# Designing a minibinder for ADP-ribose pyrophosphatase

Target, ADP-ribose pyrophosphatase: MTLRIKPRAASSAIVRNGDRLLLVRRINPPSKDMFAFPGGRAEEGETPDETALRELHEETGIIARRPQLFATYDLPTRDAKGVLTSHYFLSVFTVETDADPLVTVGDDAADAGWYTLAEIRLLPAPESVVECAERLLA

Starting binder, 68 residues: QSPRLSGSAIVVALSFKANREKIKEYGITDEDLDLLQRAIDTEDADLFEEFVQIYQEKKAAYEAAAAQ

Modelled complex:
């Protein structure tokens, strides 16, 4: 019997308002001052779009709709023998909001702001965040 | 006993892994990526912080050299 590693799922949400995207900044370690899209781990039974909307609401207070899959990252890890040892699946959605959505940061673990592409290129952020922003705003 | 990665921090870690080949241009080694992978697999906040500091140092050095 071959033991299968079940993929663990995470999602993030991209909110666009004009020429700006919503990013959250971590205010505590690990990765203090690193910027990313709002997001987190799927809960049991959640679909990727449900995860994106829930995490966006928990972190920013934004109630969004119409999630559209924008990017996926299938992230298996194999040892030198080719055996699967870890598997994550990250889904990134664009979402719709009312105009000028009110942002209310959920607690003191993160801060939120609206950033242009030029600003995002200068922020401490993972490269995939910059690449998503380039695809959306360039 | 190490602090756990939150769900939002794991997304940041996965975002780094998604572009693992790109960040090798900054001098991120396979050993550095193994550290990131251990942080993800064990959800260990201290290991992830170690990776982030290595990444930021190497990226800064890369950018300084390119600006010369």
């Amino acid at each position: 019997m071959t033991l299968r590693i079940k993929p663990r799922a995470a999602s993030s949400a991209i909110v666009r308002n004009g020429d700006r995207l919503l990013l959250v900044r971590r205010i505590n370690p690990p990765s203090k001052d690193m910027f990313a899209f709002p997001g987190g781990r799927a809960e049991e039974g959640e679909t990727p779009d449900e995860t994106a909307l829930r995490e966006l609401h928990e972190e920013t207070g934004i109630i969004a709709r119409r999630p559209q899959l924008f990017a996926t990252y299938d992230l298996p890890t194999r040892d030198a023998k080719g055996v699967l040892t870890s598997h994550y699946f990250l889904s990134v959605f664009t979402v719709e909001t009312d105009a000028d959505p009110l942002v209310t940061v959920g607690d003191d673990a993160a801060d939120a702001g609206w950033y242009t592409l030029a600003e995002i290129r200068l922020l401490p952020a993972p490269e995939s965040v910059v690449e998503c922003a380039e695809r959306l705003l360039a | 006993q190490s602090p756990r990665l939150s769900g939002s921090a794991i997304v940041v870690a996965l975002s780094f892994k998604a572009n693992r080949e790109k960040i090798k241009e900054y001098g991120i080694t396979d050993e550095d990526l193994d550290l990131l992978q251990r942080a993800i697999d064990t959800e260990d906040a201290d290991l992830f912080e170690e990776f982030v500091q290595i990444y930021q140092e190497k990226k800064a050095a890369y950018e300084a050299a390119a600006a010369q």

The binder's first helix lies across target strands carrying Arg26, Gly39 to Arg41, Leu75 and Tyr88. Its other helices reach the target's Pro30 loop, Thr77, Ser86 and Glu127. All structures here are modeled, so read every effect on binding as computed rather than measured. Each candidate makes substitutions in the parent, the best binder so far, and is compared with it.

1. Tyr55Lys changes a helix 4 tyrosine that only grazes target Ala125 and Glu127. True or false: does this candidate bind less tightly than the parent? Prediction: false; binding is roughly equal, and the parent stays. Lys55 forms a salt bridge with target Glu127, but binder Lys59 already supplies one, so a second may add little.

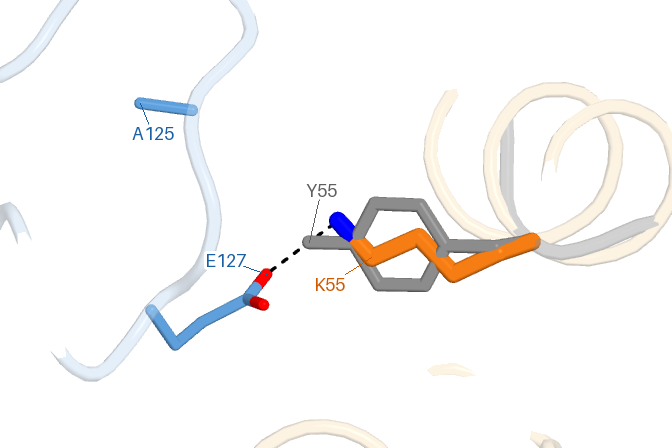
Tyr55Lys, with the old side chain gray, the new one orange, and target Ala125 and Glu127 blue. Dashes in these pictures mark polar contacts in a single prediction; some don't hold up in repeat predictions, and the text doesn't count them.

2. Val11Glu replaces a helix 1 valine resting on target Gly39 and Gly40. Does the binder become less sticky? Prediction: yes, far less sticky, so valine stays. The model finds no reliable placement for this candidate. Glycines offer a flat stretch of backbone, where burying a charge is probably costly.

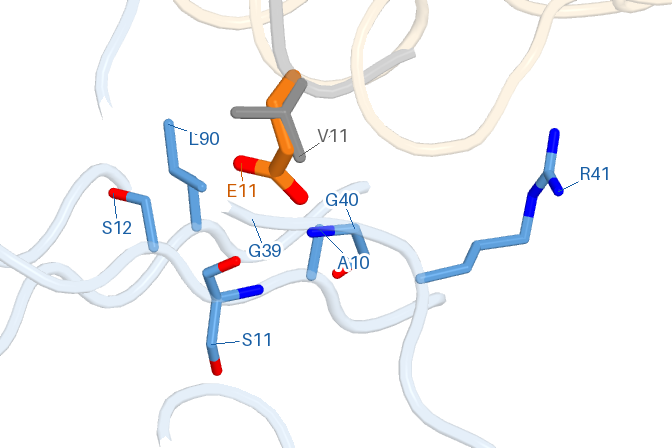
Val11Glu, overlaid on the parent's pose, near target Gly39, Gly40 and Arg41.

3. Gln56Glu alters a helix 4 residue at the fringe of target Met34 and Pro124. Should you expect a boost in binding? Prediction: no, expect little change, and the parent stays. Glu56 only brushes target Met34, and the new charge apparently finds no partner.

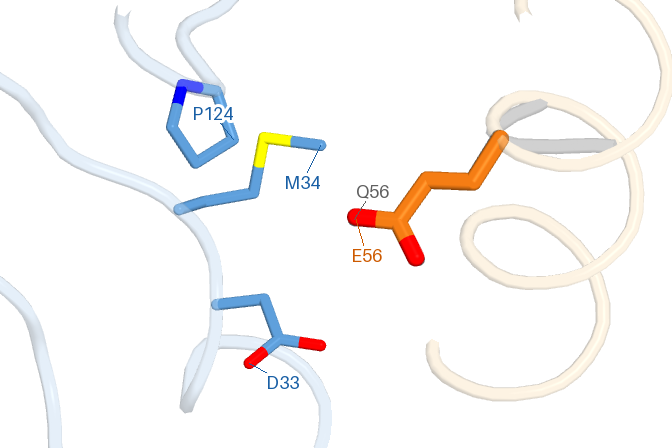
Gln56Glu beside target Asp33, Met34 and Pro124.

4. Gly7Leu/Ser15Tyr changes helix 1, where Gly7 skims target Gly39 to Arg41, while Ser15 sits against target Pro126 and makes a backbone hydrogen bond to Ser128. Does the pair sacrifice binding strength? Prediction: yes, a great deal, and it is dropped. No dependable bound arrangement emerges. Either large side chain could crowd a spot where the helix runs close to the target.

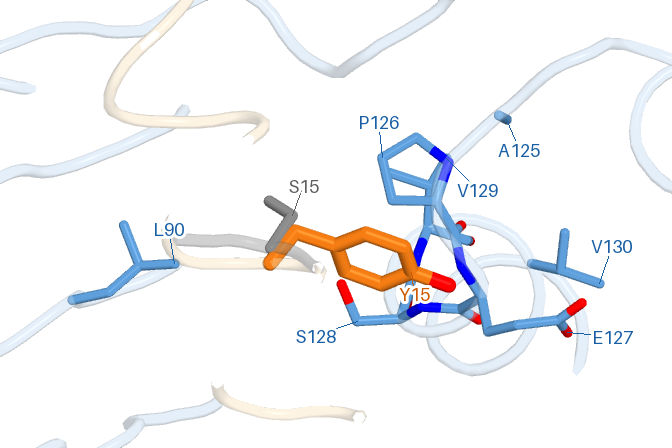
Ser15Tyr, overlaid on the parent's pose, near target Pro126, Glu127 and Ser128.

5. Gly7Ser/Asp41Ser changes that same glycine and a helix 3 aspartate that hydrogen-bonds to target Ser86. Does it render the binder less effective? Prediction: no, more effective, and this becomes the parent. Ser7 hydrogen-bonds to target Glu55 and the Arg41 backbone, while Ser41 rests on target Thr85. Binder Lys17 and Gln37 lose their hydrogen bonds to target Thr77, but Lys17 gains one to the target's Pro76 backbone, and binder Gln56 settles against target Met34. The Ser7 bonds are a plausible cause, though neither substitution is tested alone.

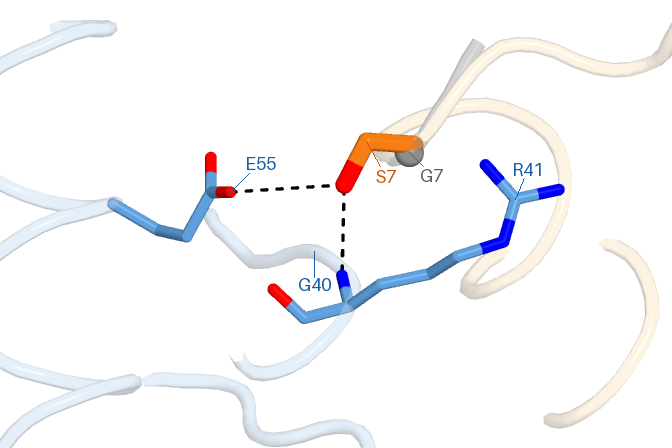
Gly7Ser beside target Gly40, Arg41 and Glu55.

6. Ser7Asn/Ser41Ile replaces both new serines, the first bonded to target Arg41 and Glu55, the second touching Thr85. True or false: is binding less tight than the parent's? Prediction: true, so both serines stay. Asn7 keeps the hydrogen bonds and presses on target Gly40 and Arg41, and Ile41 contacts target Thr77, Asp79 and Thr85. However, binder Leu5 loses its backbone hydrogen bond to target Arg41, suggesting that the extra bulk disturbs the fit.

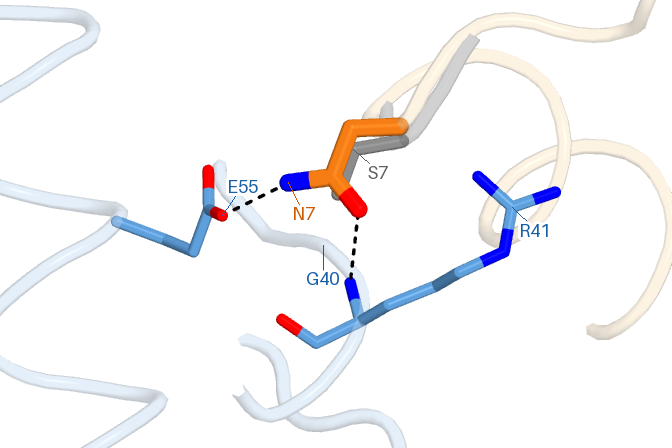
Ser7Asn beside target Gly40, Arg41 and Glu55.

7. Ile10Glu/Val12Trp alters helix 1, where Ile10 lies against target Arg41 and Tyr88, and Val12 lightly contacts target residues including Arg26, Met34 and Ala36. Does the binder become less sticky? Prediction: yes, much less, and the parent stays. The candidate cannot be placed with confidence. Glutamate may spoil a hydrophobic contact, tryptophan may not fit, or both.

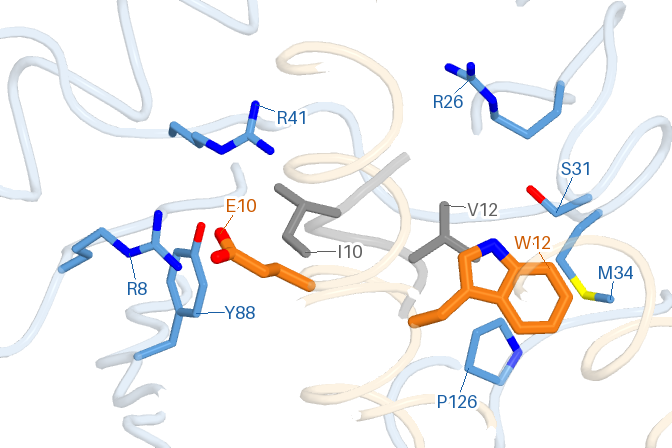
Ile10Glu/Val12Trp, overlaid on the parent's pose, near target Arg26, Met34, Arg41 and Tyr88.

8. Ser41Ala removes the hydroxyl from the binder residue touching target Thr85. Should you expect a boost? Prediction: no, expect about the same binding, so serine stays. Ala41 keeps the contact, which suggests that the hydroxyl contributes little.

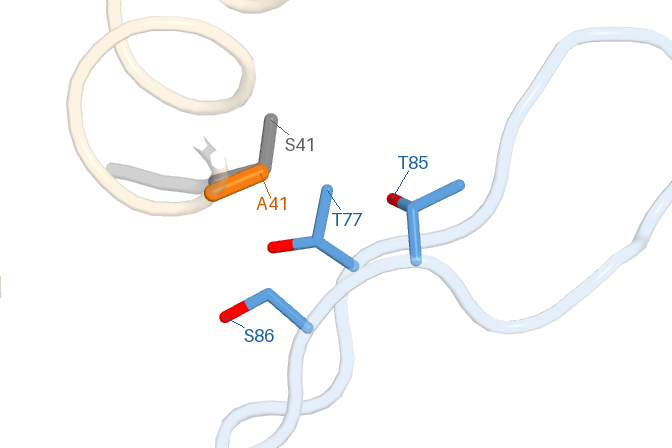
Ser41Ala beside target Thr77, Thr85 and Ser86.

9. Asn19Arg changes the loop after helix 1, where asparagine contacts target Glu127 and Ser128 and hydrogen-bonds to Glu131. Does it sacrifice binding strength? Prediction: no, strength improves, and this becomes the parent. Arg19 keeps the packing, extends it to target Glu131 and forms a salt bridge there. Binder Tyr55 also closes against target Glu127. A long, positive side chain probably suits this acidic helix.

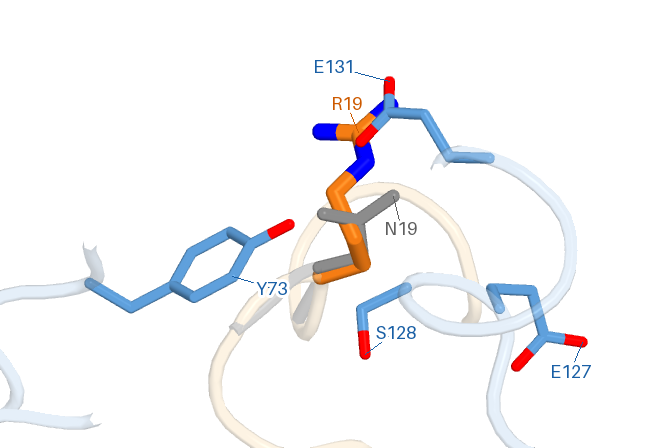
Asn19Arg beside target Tyr73, Glu127, Ser128 and Glu131.

10. Ser6Leu replaces a loop serine in marginal contact with target Arg26 and Arg41. Does it render the binder less effective? Prediction: yes, far less effective, so serine stays. Leu6 finds no lasting partner. Binder Tyr26 loses its packing and Lys59 its salt bridge with target Glu127, while binder Glu49 loses its hydrogen bond to target Ser31. These distant losses suggest a shifted fit, which the local contacts do not explain.

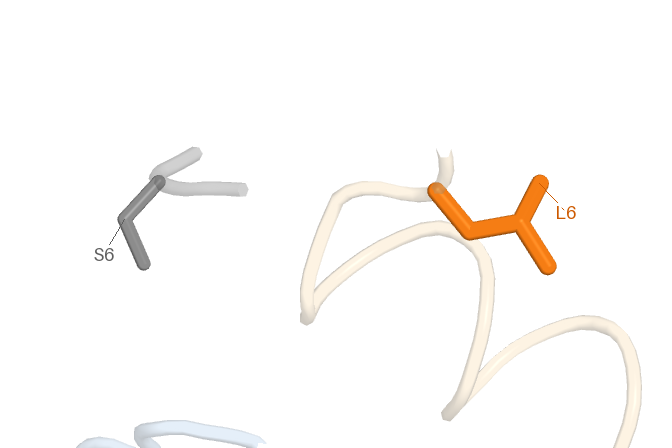
Ser6Leu, with the parent overlaid on the candidate's pose.

11. Val11Thr/Ser15Leu changes the valine on target Gly39 and Gly40 and the serine at target Pro126 and Ser128. True or false: does this candidate bind less tightly? Prediction: true, by a wide margin, and it is dropped. The binder docks differently, with both new residues on target Phe35 and Leu15 also on target Pro124. Added polarity at position 11 or bulk at 15 may disfavor the original arrangement.

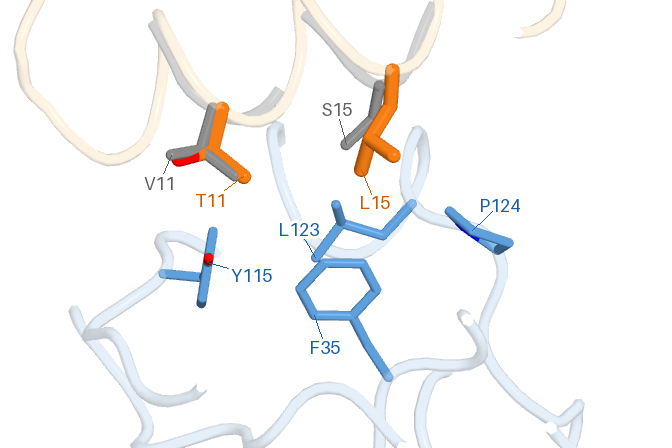
Val11Thr/Ser15Leu near target Phe35 and Pro124, with the parent overlaid on the candidate's pose.

12. Arg19His replaces the arginine paired with target Glu131. Does the binder become less sticky? Prediction: yes, less sticky, so arginine stays. His19 keeps the same neighbors and adds target Tyr73, but the salt bridge becomes a hydrogen bond. Binder Tyr55 loses its packing against target Glu127, while binder Glu43 gains a hydrogen bond to target Tyr88. Asparagine and the mostly neutral histidine both trail arginine, pointing to charge or reach as its advantage.

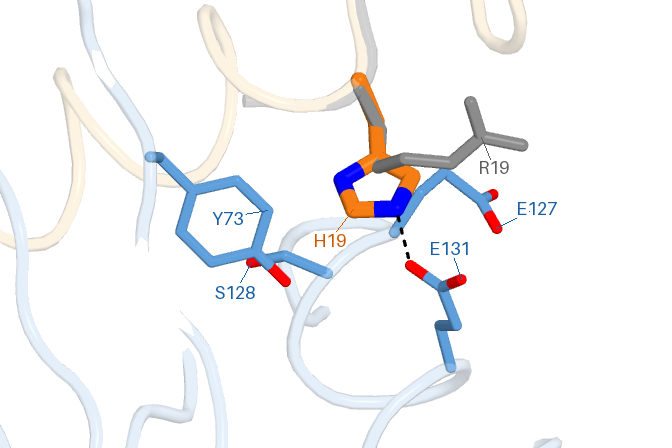
Arg19His beside target Tyr73, Glu127, Ser128 and Glu131.

13. Lys22Leu/Tyr55Leu changes residues in helices 2 and 4 that both lean on target Glu127, the tyrosine also hydrogen-bonding to it. Should you expect a boost? Prediction: no, expect a steep decline, and the parent stays. The model offers no convincing complex. Leucines probably make poor neighbors for a carboxylate, though the blame cannot be divided between them.

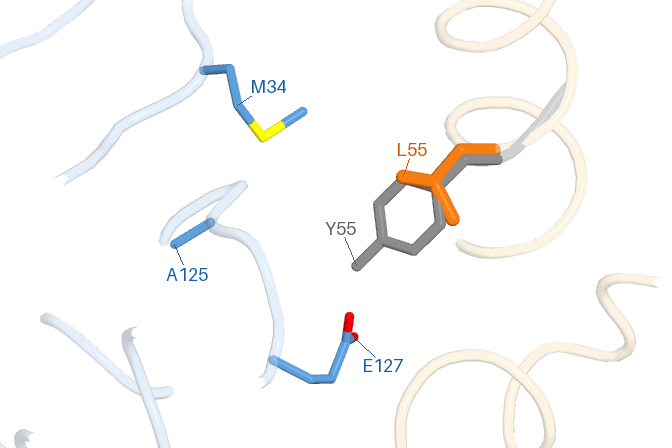
Tyr55Leu, overlaid on the parent's pose, near target Met34, Ala125 and Glu127.

14. Ser6Arg/Ile40Tyr replaces the serine near target Arg26 and Arg41 and a helix 3 isoleucine against target Tyr88. Does it sacrifice binding strength? Prediction: yes, heavily, and it is dropped. The binder relocates: Arg6 forms a salt bridge with target Asp111 and a backbone hydrogen bond with Ala112, while Tyr40 hydrogen-bonds to target Glu119. Repulsion between arginines or crowding by tyrosine could make the original site less favorable.

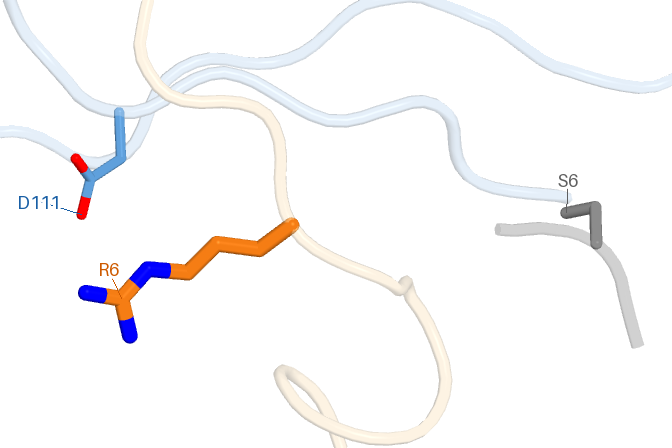
Ser6Arg near target Asp111, with the parent overlaid on the candidate's pose.

15. Val12Tyr/Lys17Tyr changes the valine loosely neighboring target Arg26 and Met34 and the helix 1 lysine contacting target Leu75 and Pro76. Does it render the binder less effective? Prediction: no, about equally effective, and the parent stays. Tyr12 hydrogen-bonds to the target's Val24 backbone and nestles against Arg26 and Met34 to Ala36. Tyr17 keeps the lysine's contacts and adds packing against target Pro76 and Thr77. Helix 3 also gains contacts, while binder Tyr55 loses its packing against target Glu127. The contacts do not explain why no gain follows.

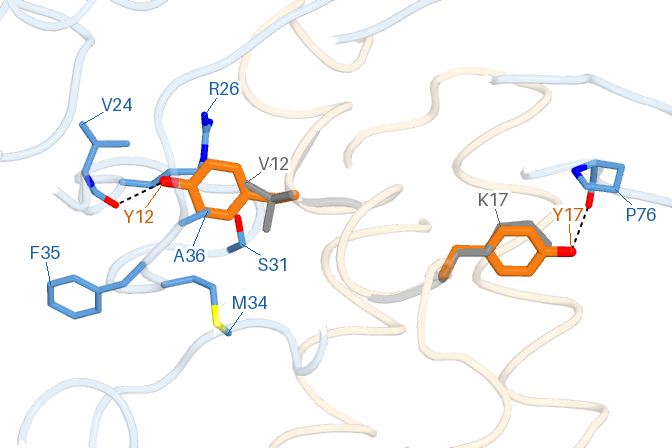
Val12Tyr/Lys17Tyr beside target Val24, Arg26, Met34 and Pro76.

16. Ala9Ile/Phe16Trp alters helix 1, where Ala9 just reaches target Arg26 and Pro30, and Phe16 rests on target Met34 and Pro126. True or false: is binding less tight than the parent's? Prediction: true, far less tight, and the pair is dropped. No trustworthy placement is found, perhaps because one or both larger side chains overfill the space.

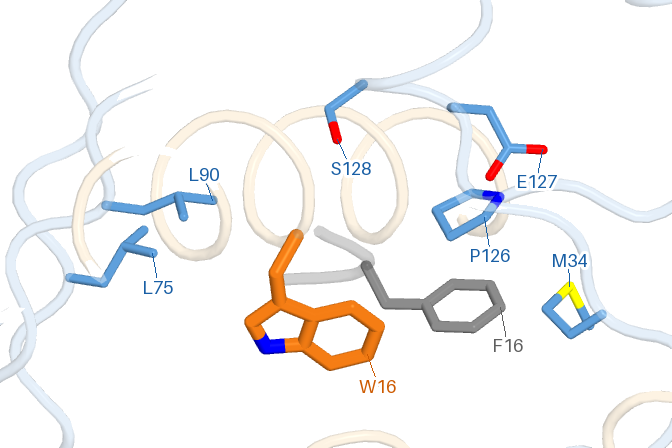
Phe16Trp, overlaid on the parent's pose, near target Met34 and Pro126.

The best design carries Gly7Ser/Asn19Arg/Asp41Ser. Its interface is modeled with confidence, and it is predicted to bind far better than the starting binder.

Final binder: QSPRLSSSAIVVALSFKARREKIKEYGITDEDLDLLQRAISTEDADLFEEFVQIYQEKKAAYEAAAAQ

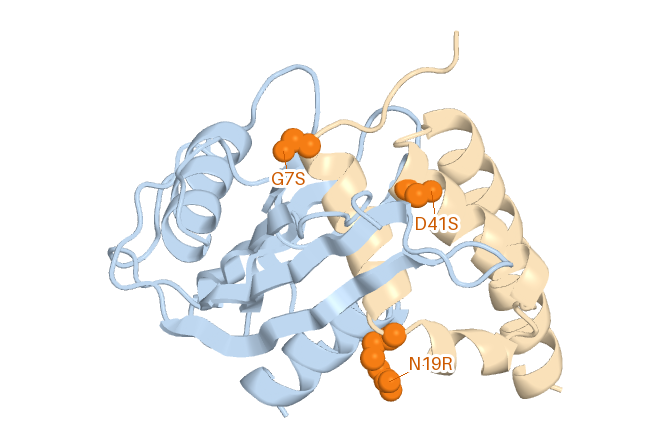
The final complex, with the target pale blue, the binder pale orange and the Gly7Ser/Asn19Arg/Asp41Ser side chains as orange spheres.

The predictions favor a closely fitted helix 1. Its hydrophobic residues Ile10, Val11, Leu14 and Phe16 cover the target's Gly39 and Gly40, Leu75, Tyr88, Met34 and Pro126. Small polar residues complete the fit, with Ser7 bonding to target Arg41 and Glu55, and Ser15 lying against target Pro126. At binder position 41, serine and alanine serve about equally.

Facing the target's acidic helix, the predictions favor positive and hydrogen-bonding side chains: binder Arg19 for target Glu131, and binder Lys22, Tyr26, Tyr55 and Lys59 around target Glu127. Arginine at 19 is the only gain traced to a single substitution.

They disfavor glutamate at binder position 11 and leucine at 6, even though Ser6 hardly contacts the target. Paired substitutions also warn, less specifically, against bulk at 7 and 15, enlarging 9 and 16 together, and placing leucines beside target Glu127. Tyrosines at 12 and 17 are tolerated together, but extra contacts alone do not ensure stronger predicted binding.